# Redesigning a two-helix minibinder against a DUF507 family protein

The target is a DUF507 family protein from Aquificota, possibly one domain of a longer chain. The binder is an 86-residue minibinder.

Target sequence: MMSRERMFYLAEKISDELKKSGIKIKDSRKLRSVIINTLTEEVRFFETLDREARDRISKMSKPVAEGSGEWLALYERYFEEAFRKRVRI

Starting binder sequence: MRRRRRERRRELERELRLREQIEGWLAWRVIKRALRLFPEDPDDDDDDEPEDNERVLFKIYKSLMREIKKDYEEEEEEEEERERRE

In silico complex, binder last:
């Protein structure tokens, strides 16, 4: 789903933006570690959404080629549905 | 041949836009959760911190999304350049 390199890149960008925001940050090293841990948890959550969307597509009676426009449209729809189902709680 | 290239370009744009959208949702959730862990102070101030934090969170999110959008625009340009050489 998301590469480890991309994950660390995003964590660094989030940390930088938080530091620039003027919000009180007591320990900048703790800030980065919290962001990385939080991001890791959220990536695992999003991997669940990814699996559910792919699973729904794979169970269709009509085969849909991965990466095709139709596949991307279905994936986006099913990913969003899985996301909203869990976030409502 | 040119119609296939156009179709692949449309698919690439949709894929990159989808990745950008997913990263946006991810980033927003991380920003909100991470901030909850830092503004908490045992002796909380009497300022209007919740409203100020929400405005700050959204500013952070918008700034981050500009960076993410730029990343995917650069990836799209690189793919279009690669296709031109073919």
């Amino acid at each position: 789903m998301m590469s480890r390199e991309r994950m660390f890149y995003l964590a660094e960008k989030i940390s930088d933006e938080l530091k620039k925001s003027g919000i009180k940050i007591k320990d900048s090293r703790k800030l980065r570690s919290v962001i990385i841990n939080t991001l890791t948890e959220e990536v695992r959550f999003f991997e669940t959404l990814d699996r559910e969307a792919r699973d729904r597509i794979s169970k269709m009676s009509k085969p849909v080629a991965e990466g095709s426009g139709e596949w991307l449209a279905l994936y986006e729809r099913y990913f969003e549905e899985a996301f909203r189902k869990r976030v409502r709680i | 041949m040119r119609r296939r290239r156009r179709e692949r370009r449309r698919e690439l744009e949709r894929e990159l836009r989808l990745r950008e959208q997913i990263e946006g949702w991810l980033a927003w959730r991380v920003i909100k959760r991470a901030l909850r862990l830092f503004p908490e102070d045992p002796d909380d101030d009497d300022d209007d911190e919740p409203e100020d934090n929400e405005r700050v969170l959204f500013k952070i999110y918008k700034s981050l999304m500009r960076e993410i959008k730029k990343d995917y625009e650069e990836e799209e340009e690189e793919e279009e350049e690669r296709e031109r050489r073919e």

Everything below, structures and rankings alike, comes from computer prediction; nobody has measured binding in the lab.

The site is mostly helical. Target residues Leu10, Ile14, Leu18, Val34, Leu39, Val43, Phe46, Leu72, Tyr75 and Phe79 offer greasy surface, with charged Arg6, Lys13, Glu17, Lys30, Glu41 and Glu42 among them. Binder helix 1 supplies most of the contacts, and helix 2 adds a second strip around target Lys13, Ile14 and Glu17.

Each mutant is built on the running best, at first the starting design. Its substitutions are carried forward only if it scores higher.

## I22W / I60K

Putting Trp at 22 on helix 1 and Lys at 60 on helix 2 gives a mutant far inferior by the score. In the running best, Ile22 packs against target Met1, Phe46 and Phe79, while Ile60 sits on Glu17, Leu18 and Ser21. The mutant has no reliable predicted pose, so its new contacts can't be read. Lys60 may pay a cost for placing charge near Leu18, but the pair isn't separated.

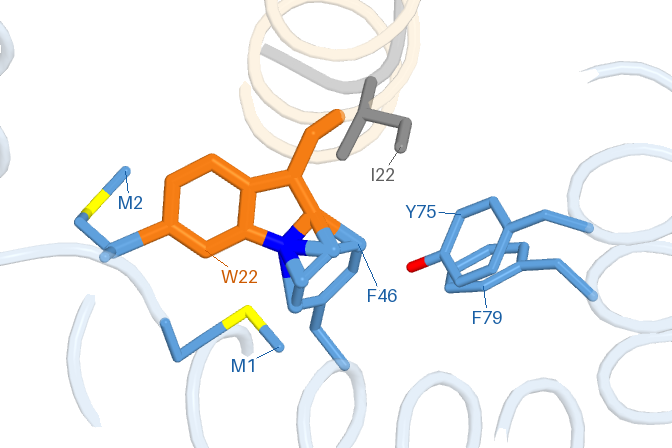
Close-up of I22W, with the old side chain gray, the new one orange, and target Met1, Met2, Phe46, Tyr75 and Phe79 blue. Each close-up shows one of several predicted models, with close polar atoms joined by dashes; the text counts only contacts that most of the models share.

## W25A / L64V

This mutant, trimmed at helix 1 position 25 and helix 2 position 64, is inferior by the score. Trp25 covers target Phe46, Phe79, Glu80 and Phe83; Ala25 keeps no steady contact. Val64 still packs on Ile14 and trades Lys13 for Glu17. Losing the large aromatic side chain at 25 is the likelier cost, though the two substitutions came together.

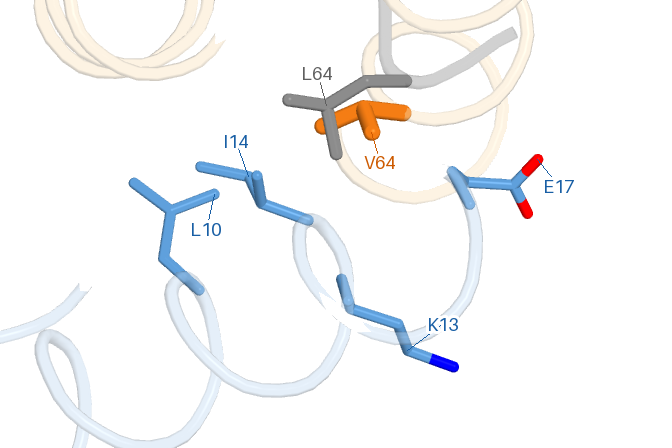
Close-up of L64V, with target Leu10, Lys13, Ile14 and Glu17 drawn.

## E11N / I22L

By the score, this helix 1 double mutant is on a par with the running best, so neither substitution is carried forward. Asn11 keeps what Glu11 had: packing on target Ser68 and a side-chain hydrogen bond to the backbone of Gly69. Leu22 retains Phe79 but loses Met1 and Phe46. Both replacements stay close in size to the originals, which may be why little changes.

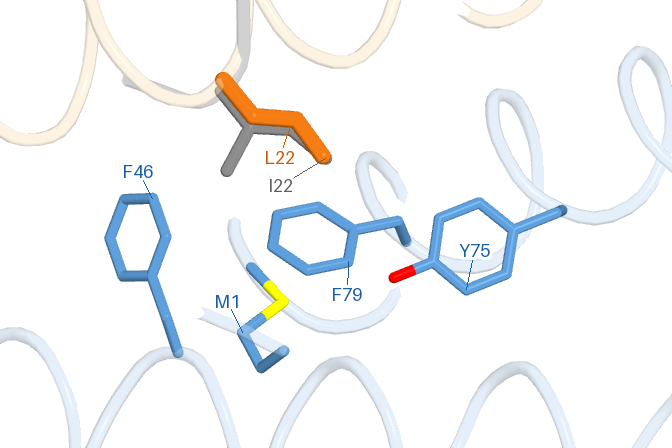
Close-up of I22L, with target Met1, Phe46, Tyr75 and Phe79 drawn.

## L26G / I68L

Far inferior by the score is the result for Gly at 26 and Leu at 68. Leu26, on helix 1, is buried among target Met2, Leu39, Glu42, Val43 and Phe46; Ile68, on helix 2, rests on Leu10. No dependable pose is predicted for the mutant. Gly has no side chain to fill the space Leu26 occupied and also loosens helices, a plausible reason for the drop.

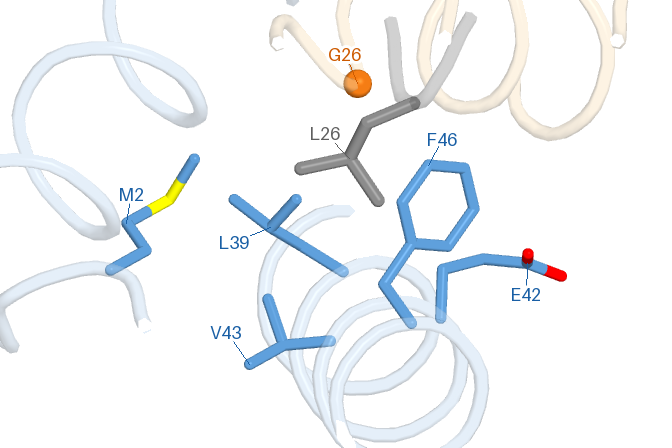
Close-up of L26G, with the mutant laid onto the earlier design's pose and target Met2, Leu39, Glu42, Val43 and Phe46 drawn.

## V30Q / L37R

Two greasy helix 1 residues become polar or charged here, and the mutant is far inferior by the score. Val30 packs on target Ile14, Thr38, Leu39 and Glu42, and Leu37 on Val34. The prediction is too uncertain to show where Gln30 and Arg37 go. Polar groups probably suit these largely nonpolar neighbors poorly, but the share of each is unknown.

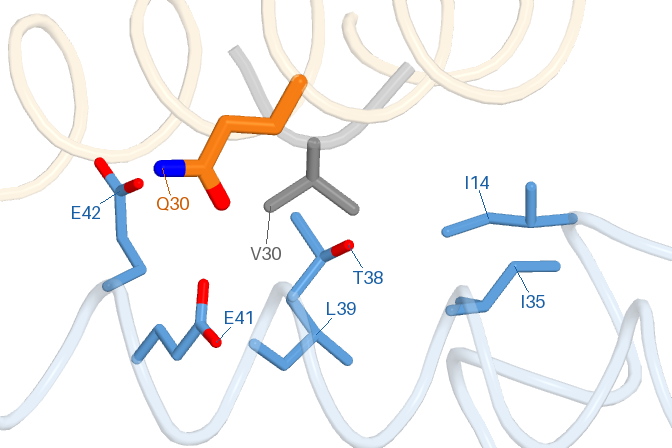
Close-up of V30Q, with target Ile14, Ile35, Thr38, Leu39, Glu41 and Glu42 drawn.

## E23L / I68E

Swapping a charge out of helix 1 and one into helix 2 leaves this mutant far inferior by the score. Glu23 packs on target Met2, Arg6 and Leu10 and forms a salt bridge with Arg6; Ile68 packs on Leu10. The mutant's pose can't be trusted. Leu23 cannot make that salt bridge, and Glu68 would bring charge to greasy Leu10, so either could hurt.

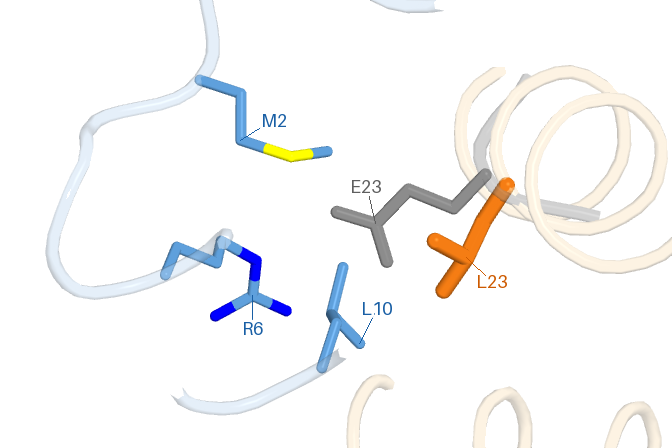
Close-up of E23L, with target Met2, Arg6 and Leu10 drawn.

## I22W / L26W

With Trp at both 22 and 26 on helix 1, the mutant is far inferior by the score. This time the contacts are readable. Trp22 keeps target Phe46 and Phe79 and swaps Met1 for Tyr75; Trp26 keeps Met2, Glu42 and Phe46 but loses Leu39 and Val43. Nearby, Trp25 comes off Phe79 and Arg29 off Phe45. Two bulky rings side by side may crowd out their neighbors.

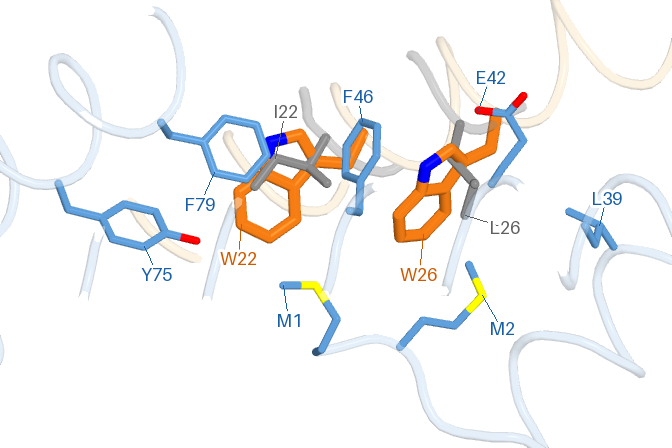
Close-up of I22W and L26W, with target Met1, Met2, Leu39, Glu42, Phe46, Tyr75 and Phe79 drawn.

## Q21Y / R29N

Tyr at 21 and Asn at 29, both on helix 1, make a mutant far inferior by the score. Gln21 only grazes target Glu76. Arg29 does much more, packing on Glu42, Phe45, Phe46 and Phe83 and forming a salt bridge with Glu42. The mutant's own contacts are unresolved. Asn is shorter and uncharged, so it can't replace that salt bridge, though Tyr21 may contribute too.

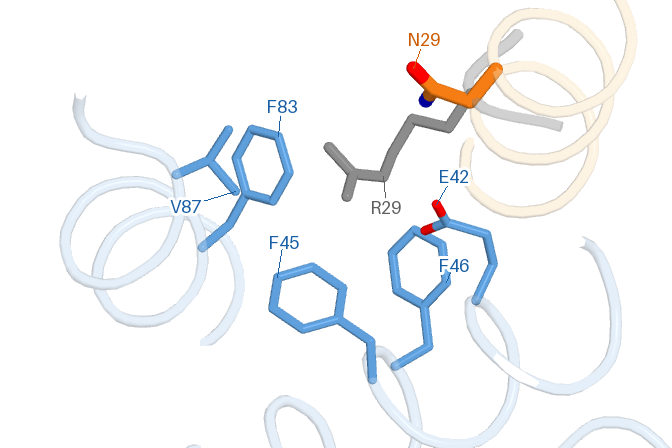
Close-up of R29N, with target Glu42, Phe45, Phe46, Phe83 and Val87 drawn.

## F38I / I68Y

Ile at 38 and Tyr at 68 yield another mutant that is far inferior by the score. Phe38, near the end of helix 1, packs on target Lys30, Leu31 and Val34, while Ile68 on helix 2 touches Leu10. Neither new side chain can be placed with confidence. Ile is smaller than Phe and lacks its ring, so it may cover this patch less well; Tyr68 remains an untested share.

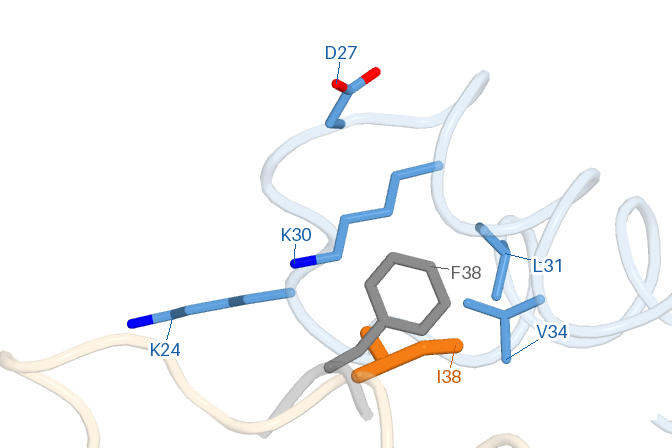
Close-up of F38I, with target Lys24, Asp27, Lys30, Leu31 and Val34 drawn.

## I22T / I60V

Thr at 22 and Val at 60 produce a mutant superior by the score, and both substitutions are carried forward in the new running best. Thr22 keeps target Phe46 but gives up Met1 and Phe79. Val60 holds on to Glu17 and Leu18 and lets go of Ser21. Leu35 also leaves Ile23. With contacts lost and none gained, the contact picture doesn't explain the improvement.

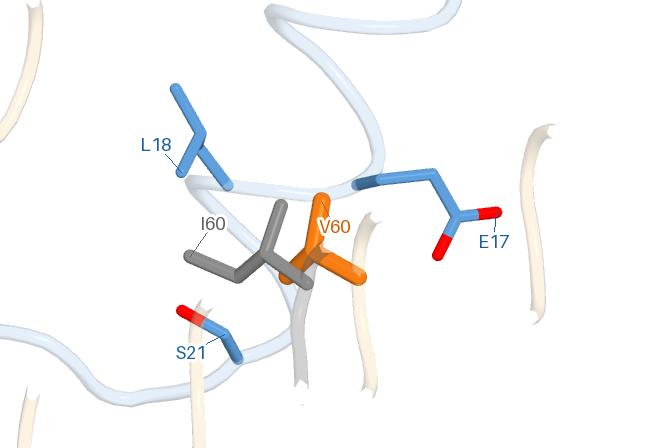
Close-up of I60V, with target Glu17, Leu18 and Ser21 drawn.

## A27Q / V56L

Enlarging helix 1 position 27 and helix 2 position 56 gives a mutant far inferior by the score. Ala27 just brushes target Ile14, and Val56 packs on Ile23. No firm pose emerges for the replacements. Gln is longer and polar, so it may fit badly beside Ile14, but V56L could matter as well.

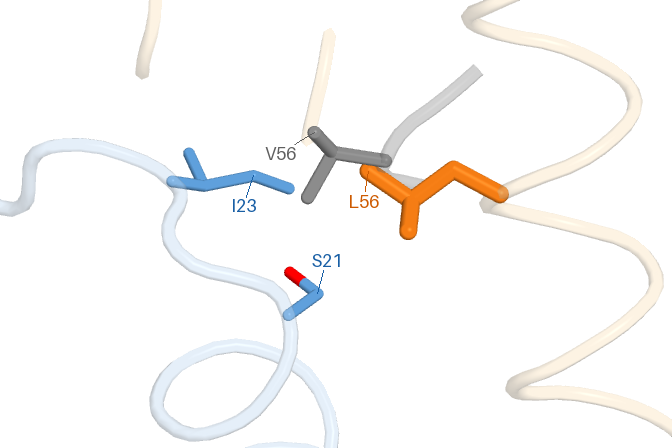
Close-up of V56L, with target Ser21 and Ile23 drawn.

## A27S / L37V

Ser at 27 and Val at 37, both on helix 1, score above the running best: the mutant is superior and becomes the new one, now carrying I22T, I60V, A27S and L37V. Ser27 lightly touches target Leu10 and Ile14. Val37 leaves Val34 and only grazes Lys30. Elsewhere, Leu35 reaches Leu18, and loop residue Glu40 gains a backbone-to-backbone hydrogen bond with Lys24 and a side-chain one to the backbone of Lys26; Ile68 loses Leu10. Those new loop contacts may help, but neither substitution can be credited alone.

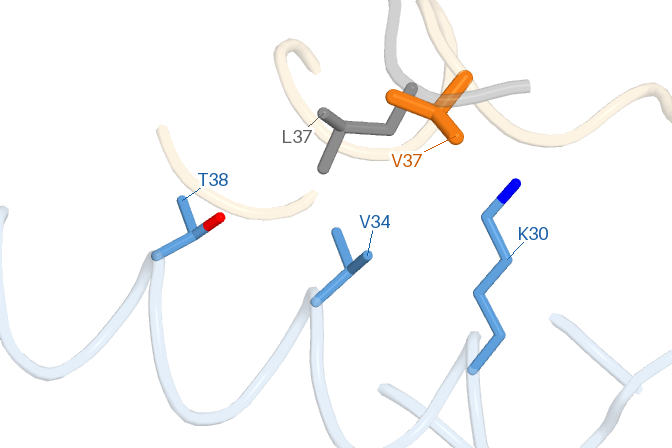
Close-up of L37V, with target Lys30, Val34 and Thr38 drawn.

## L18F / L26I

This helix 1 pair leaves the score about level, so the running best stands. Leu18 packs on target Leu72 and Tyr75; Phe18 keeps Tyr75 and adds Glu76 and Phe79. Leu26 packs on Met2, Glu42 and Val43, whereas Ile26 moves to Phe46. Glu11 regains Ser68 and Gly69, while Trp25 loses Phe45 and Leu49. Gains and losses may roughly cancel, as all the swapped side chains are greasy.

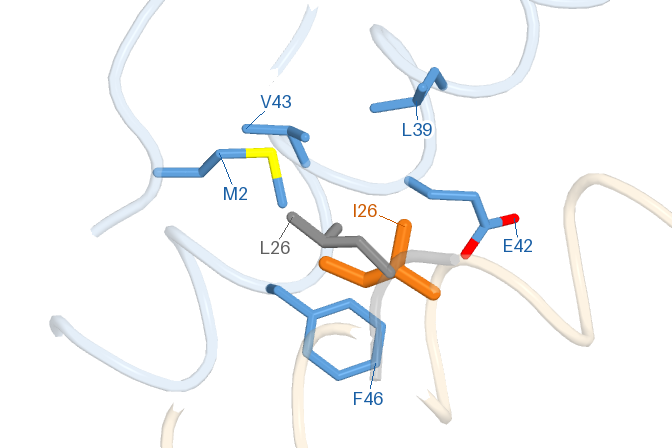
Close-up of L26I, with target Met2, Leu39, Glu42, Val43 and Phe46 drawn.

## L26V / V30I

Though chemically mild, this pair is far inferior by the score. Leu26 packs on target Met2, Glu42 and Val43, and Val30 on Ile14, Thr38, Leu39 and Glu42. The model settles on no convincing pose for Val26 and Ile30. Both remain greasy and change little in size, so the contacts don't explain so large a drop.

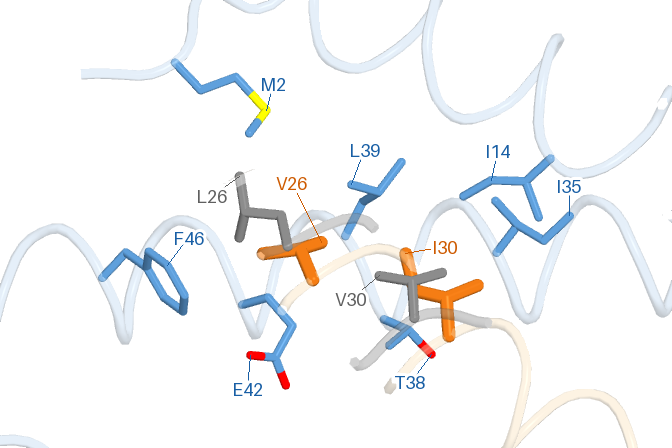
Close-up of L26V and V30I, with target Met2, Ile14, Ile35, Thr38, Leu39, Glu42 and Phe46 drawn.

## S27P / D41S

Pro at helix 1 position 27 and Ser at loop position 41 give a mutant far inferior by the score. Ser27 lightly touches target Leu10 and Ile14, and Asp41 has only a glancing contact with Lys24. The mutant lacks a credible pose. Pro commonly disrupts the middle of a helix, so S27P is the more likely cause, though D41S isn't tested alone.

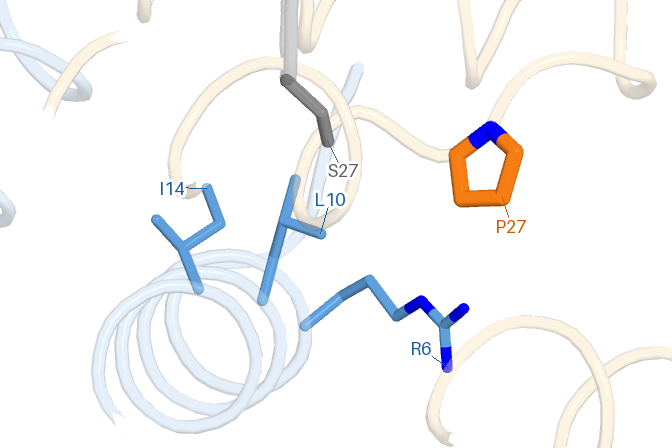
Close-up of S27P, with the mutant laid onto the earlier design's pose and target Arg6, Leu10 and Ile14 drawn.

## L18I / R33P

Ile at 18 and Pro at 33, again on helix 1, make a mutant far inferior by the score. Leu18 packs on target Leu72 and Tyr75. Arg33 packs on Thr38 and forms salt bridges with Glu41 and Glu42. The new arrangement is unclear, but Pro33 has no charge to offer those acids, which probably costs more than the mild change at 18.

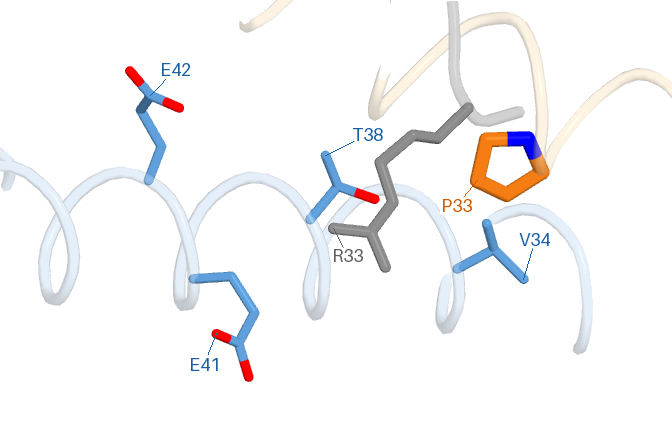
Close-up of R33P, with target Val34, Thr38, Glu41 and Glu42 drawn.

## V37D / Y72N

Asp at 37 and Asn at 72 leave the mutant far inferior by the score, with the binder shifted on the target. Val37 grazes target Lys30, but Asp37 has no lasting contact. On helix 2, Tyr72 and Asn72 alike only brush Arg6. Arg14 loses Ser68, Leu18 loses Tyr75 and Phe38 loses Ile25. The contacts record the shift without showing which substitution causes it.

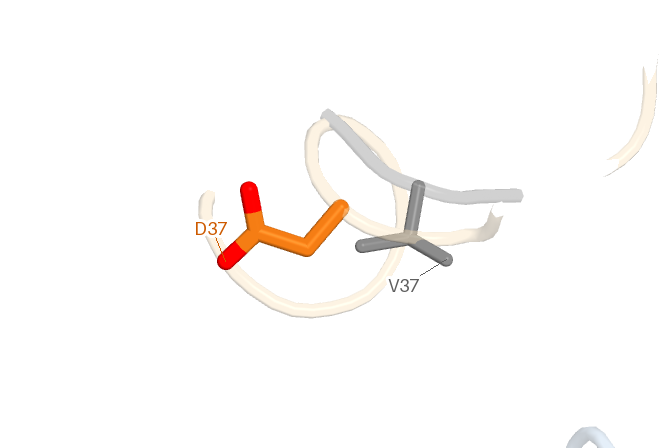
Close-up of V37D, with the old binder laid onto the new pose and no target residue close enough to be drawn.

## E23Q / E67A

Removing a negative charge from each helix makes a mutant far inferior by the score. Glu23 packs on target Met2, Arg6 and Leu10 and pairs with Arg6 in a salt bridge. Glu67 packs on Lys13 but lies near the like-charged Glu17. No usable pose is predicted. Gln23 is similar in size but uncharged, so losing the salt bridge is a reasonable suspect; E67A may add to the loss.

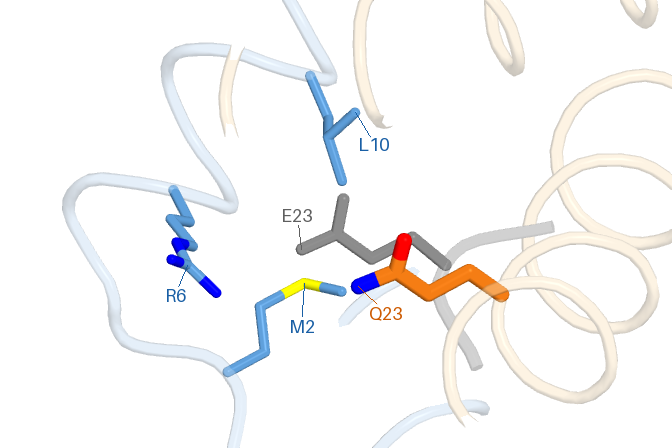
Close-up of E23Q, with target Met2, Arg6 and Leu10 drawn.

## R14W / F38W

Trp at 14 and 38, toward opposite ends of the helix 1 interface, gives a mutant inferior by the score. Arg14 packs on target Ser68 and its side chain hydrogen-bonds to the backbone of Gly67; Trp14 packs on Leu72 instead. Trp38 keeps Ile25, Lys30 and Leu31, adds Lys26 and loses Val34. Glu40 also loses its hydrogen bonds to Lys24 and Lys26. Losing these polar contacts may outweigh the added aromatic surface.

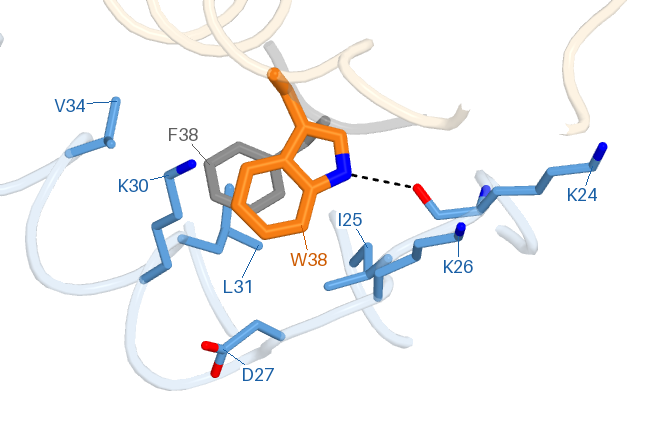
Close-up of F38W, with target Lys24, Ile25, Lys26, Asp27, Lys30, Leu31 and Val34 drawn.

## The final design

The overall best carries I22T, A27S, L37V and I60V, and is superior to the starting design by the score, with a confidently predicted interface.

Final binder sequence: MRRRRRERRRELERELRLREQTEGWLSWRVIKRALRVFPEDPDDDDDDEPEDNERVLFKVYKSLMREIKKDYEEEEEEEEERERRE

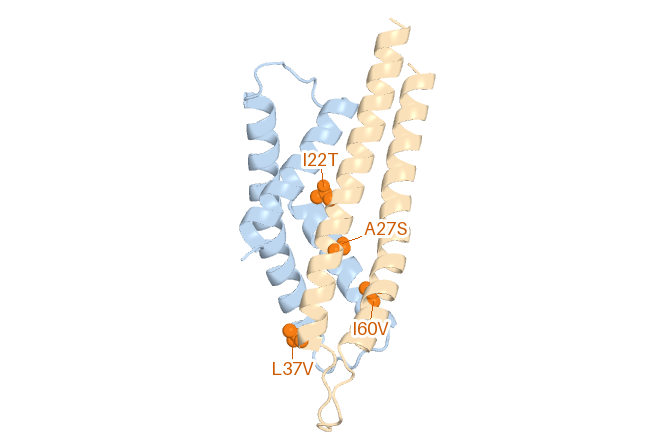
The whole final complex, with the target pale blue, the binder pale orange, and the side chains that differ from the start as orange spheres.

## What this target wants from a binder

The predictions favor a helix 1 that alternates greasy and charged contacts. Leu18, Trp25, Leu26, Val30 and Phe38 cover the nonpolar surface. Leu or Phe looks workable at 18, and Leu or Ile at 26; Gly, Trp and Val at 26 all appear in losing pairs. Keep a large aromatic at 25, and prefer Phe at 38, where Ile and Trp both sit in inferior mutants.

Charge should match charge: Glu23 faces target Arg6, while Arg29 and Arg33 face Glu42 and Glu41. Every mutant that removes one of these is far inferior, though each also carries a second substitution.

Position 27 favors something small, Ala or Ser, over Gln or Pro. Position 22 accepts Thr, with Ile and Leu also reasonable, but Trp fares badly in both its pairs. Position 37 favors Val or Leu over Arg or Asp. On helix 2, a modest greasy residue suits 60, and Ile68 is best left alone, since Leu, Glu and Tyr there all come with large losses. Because nearly every mutant pairs two substitutions, these are leanings to test one at a time.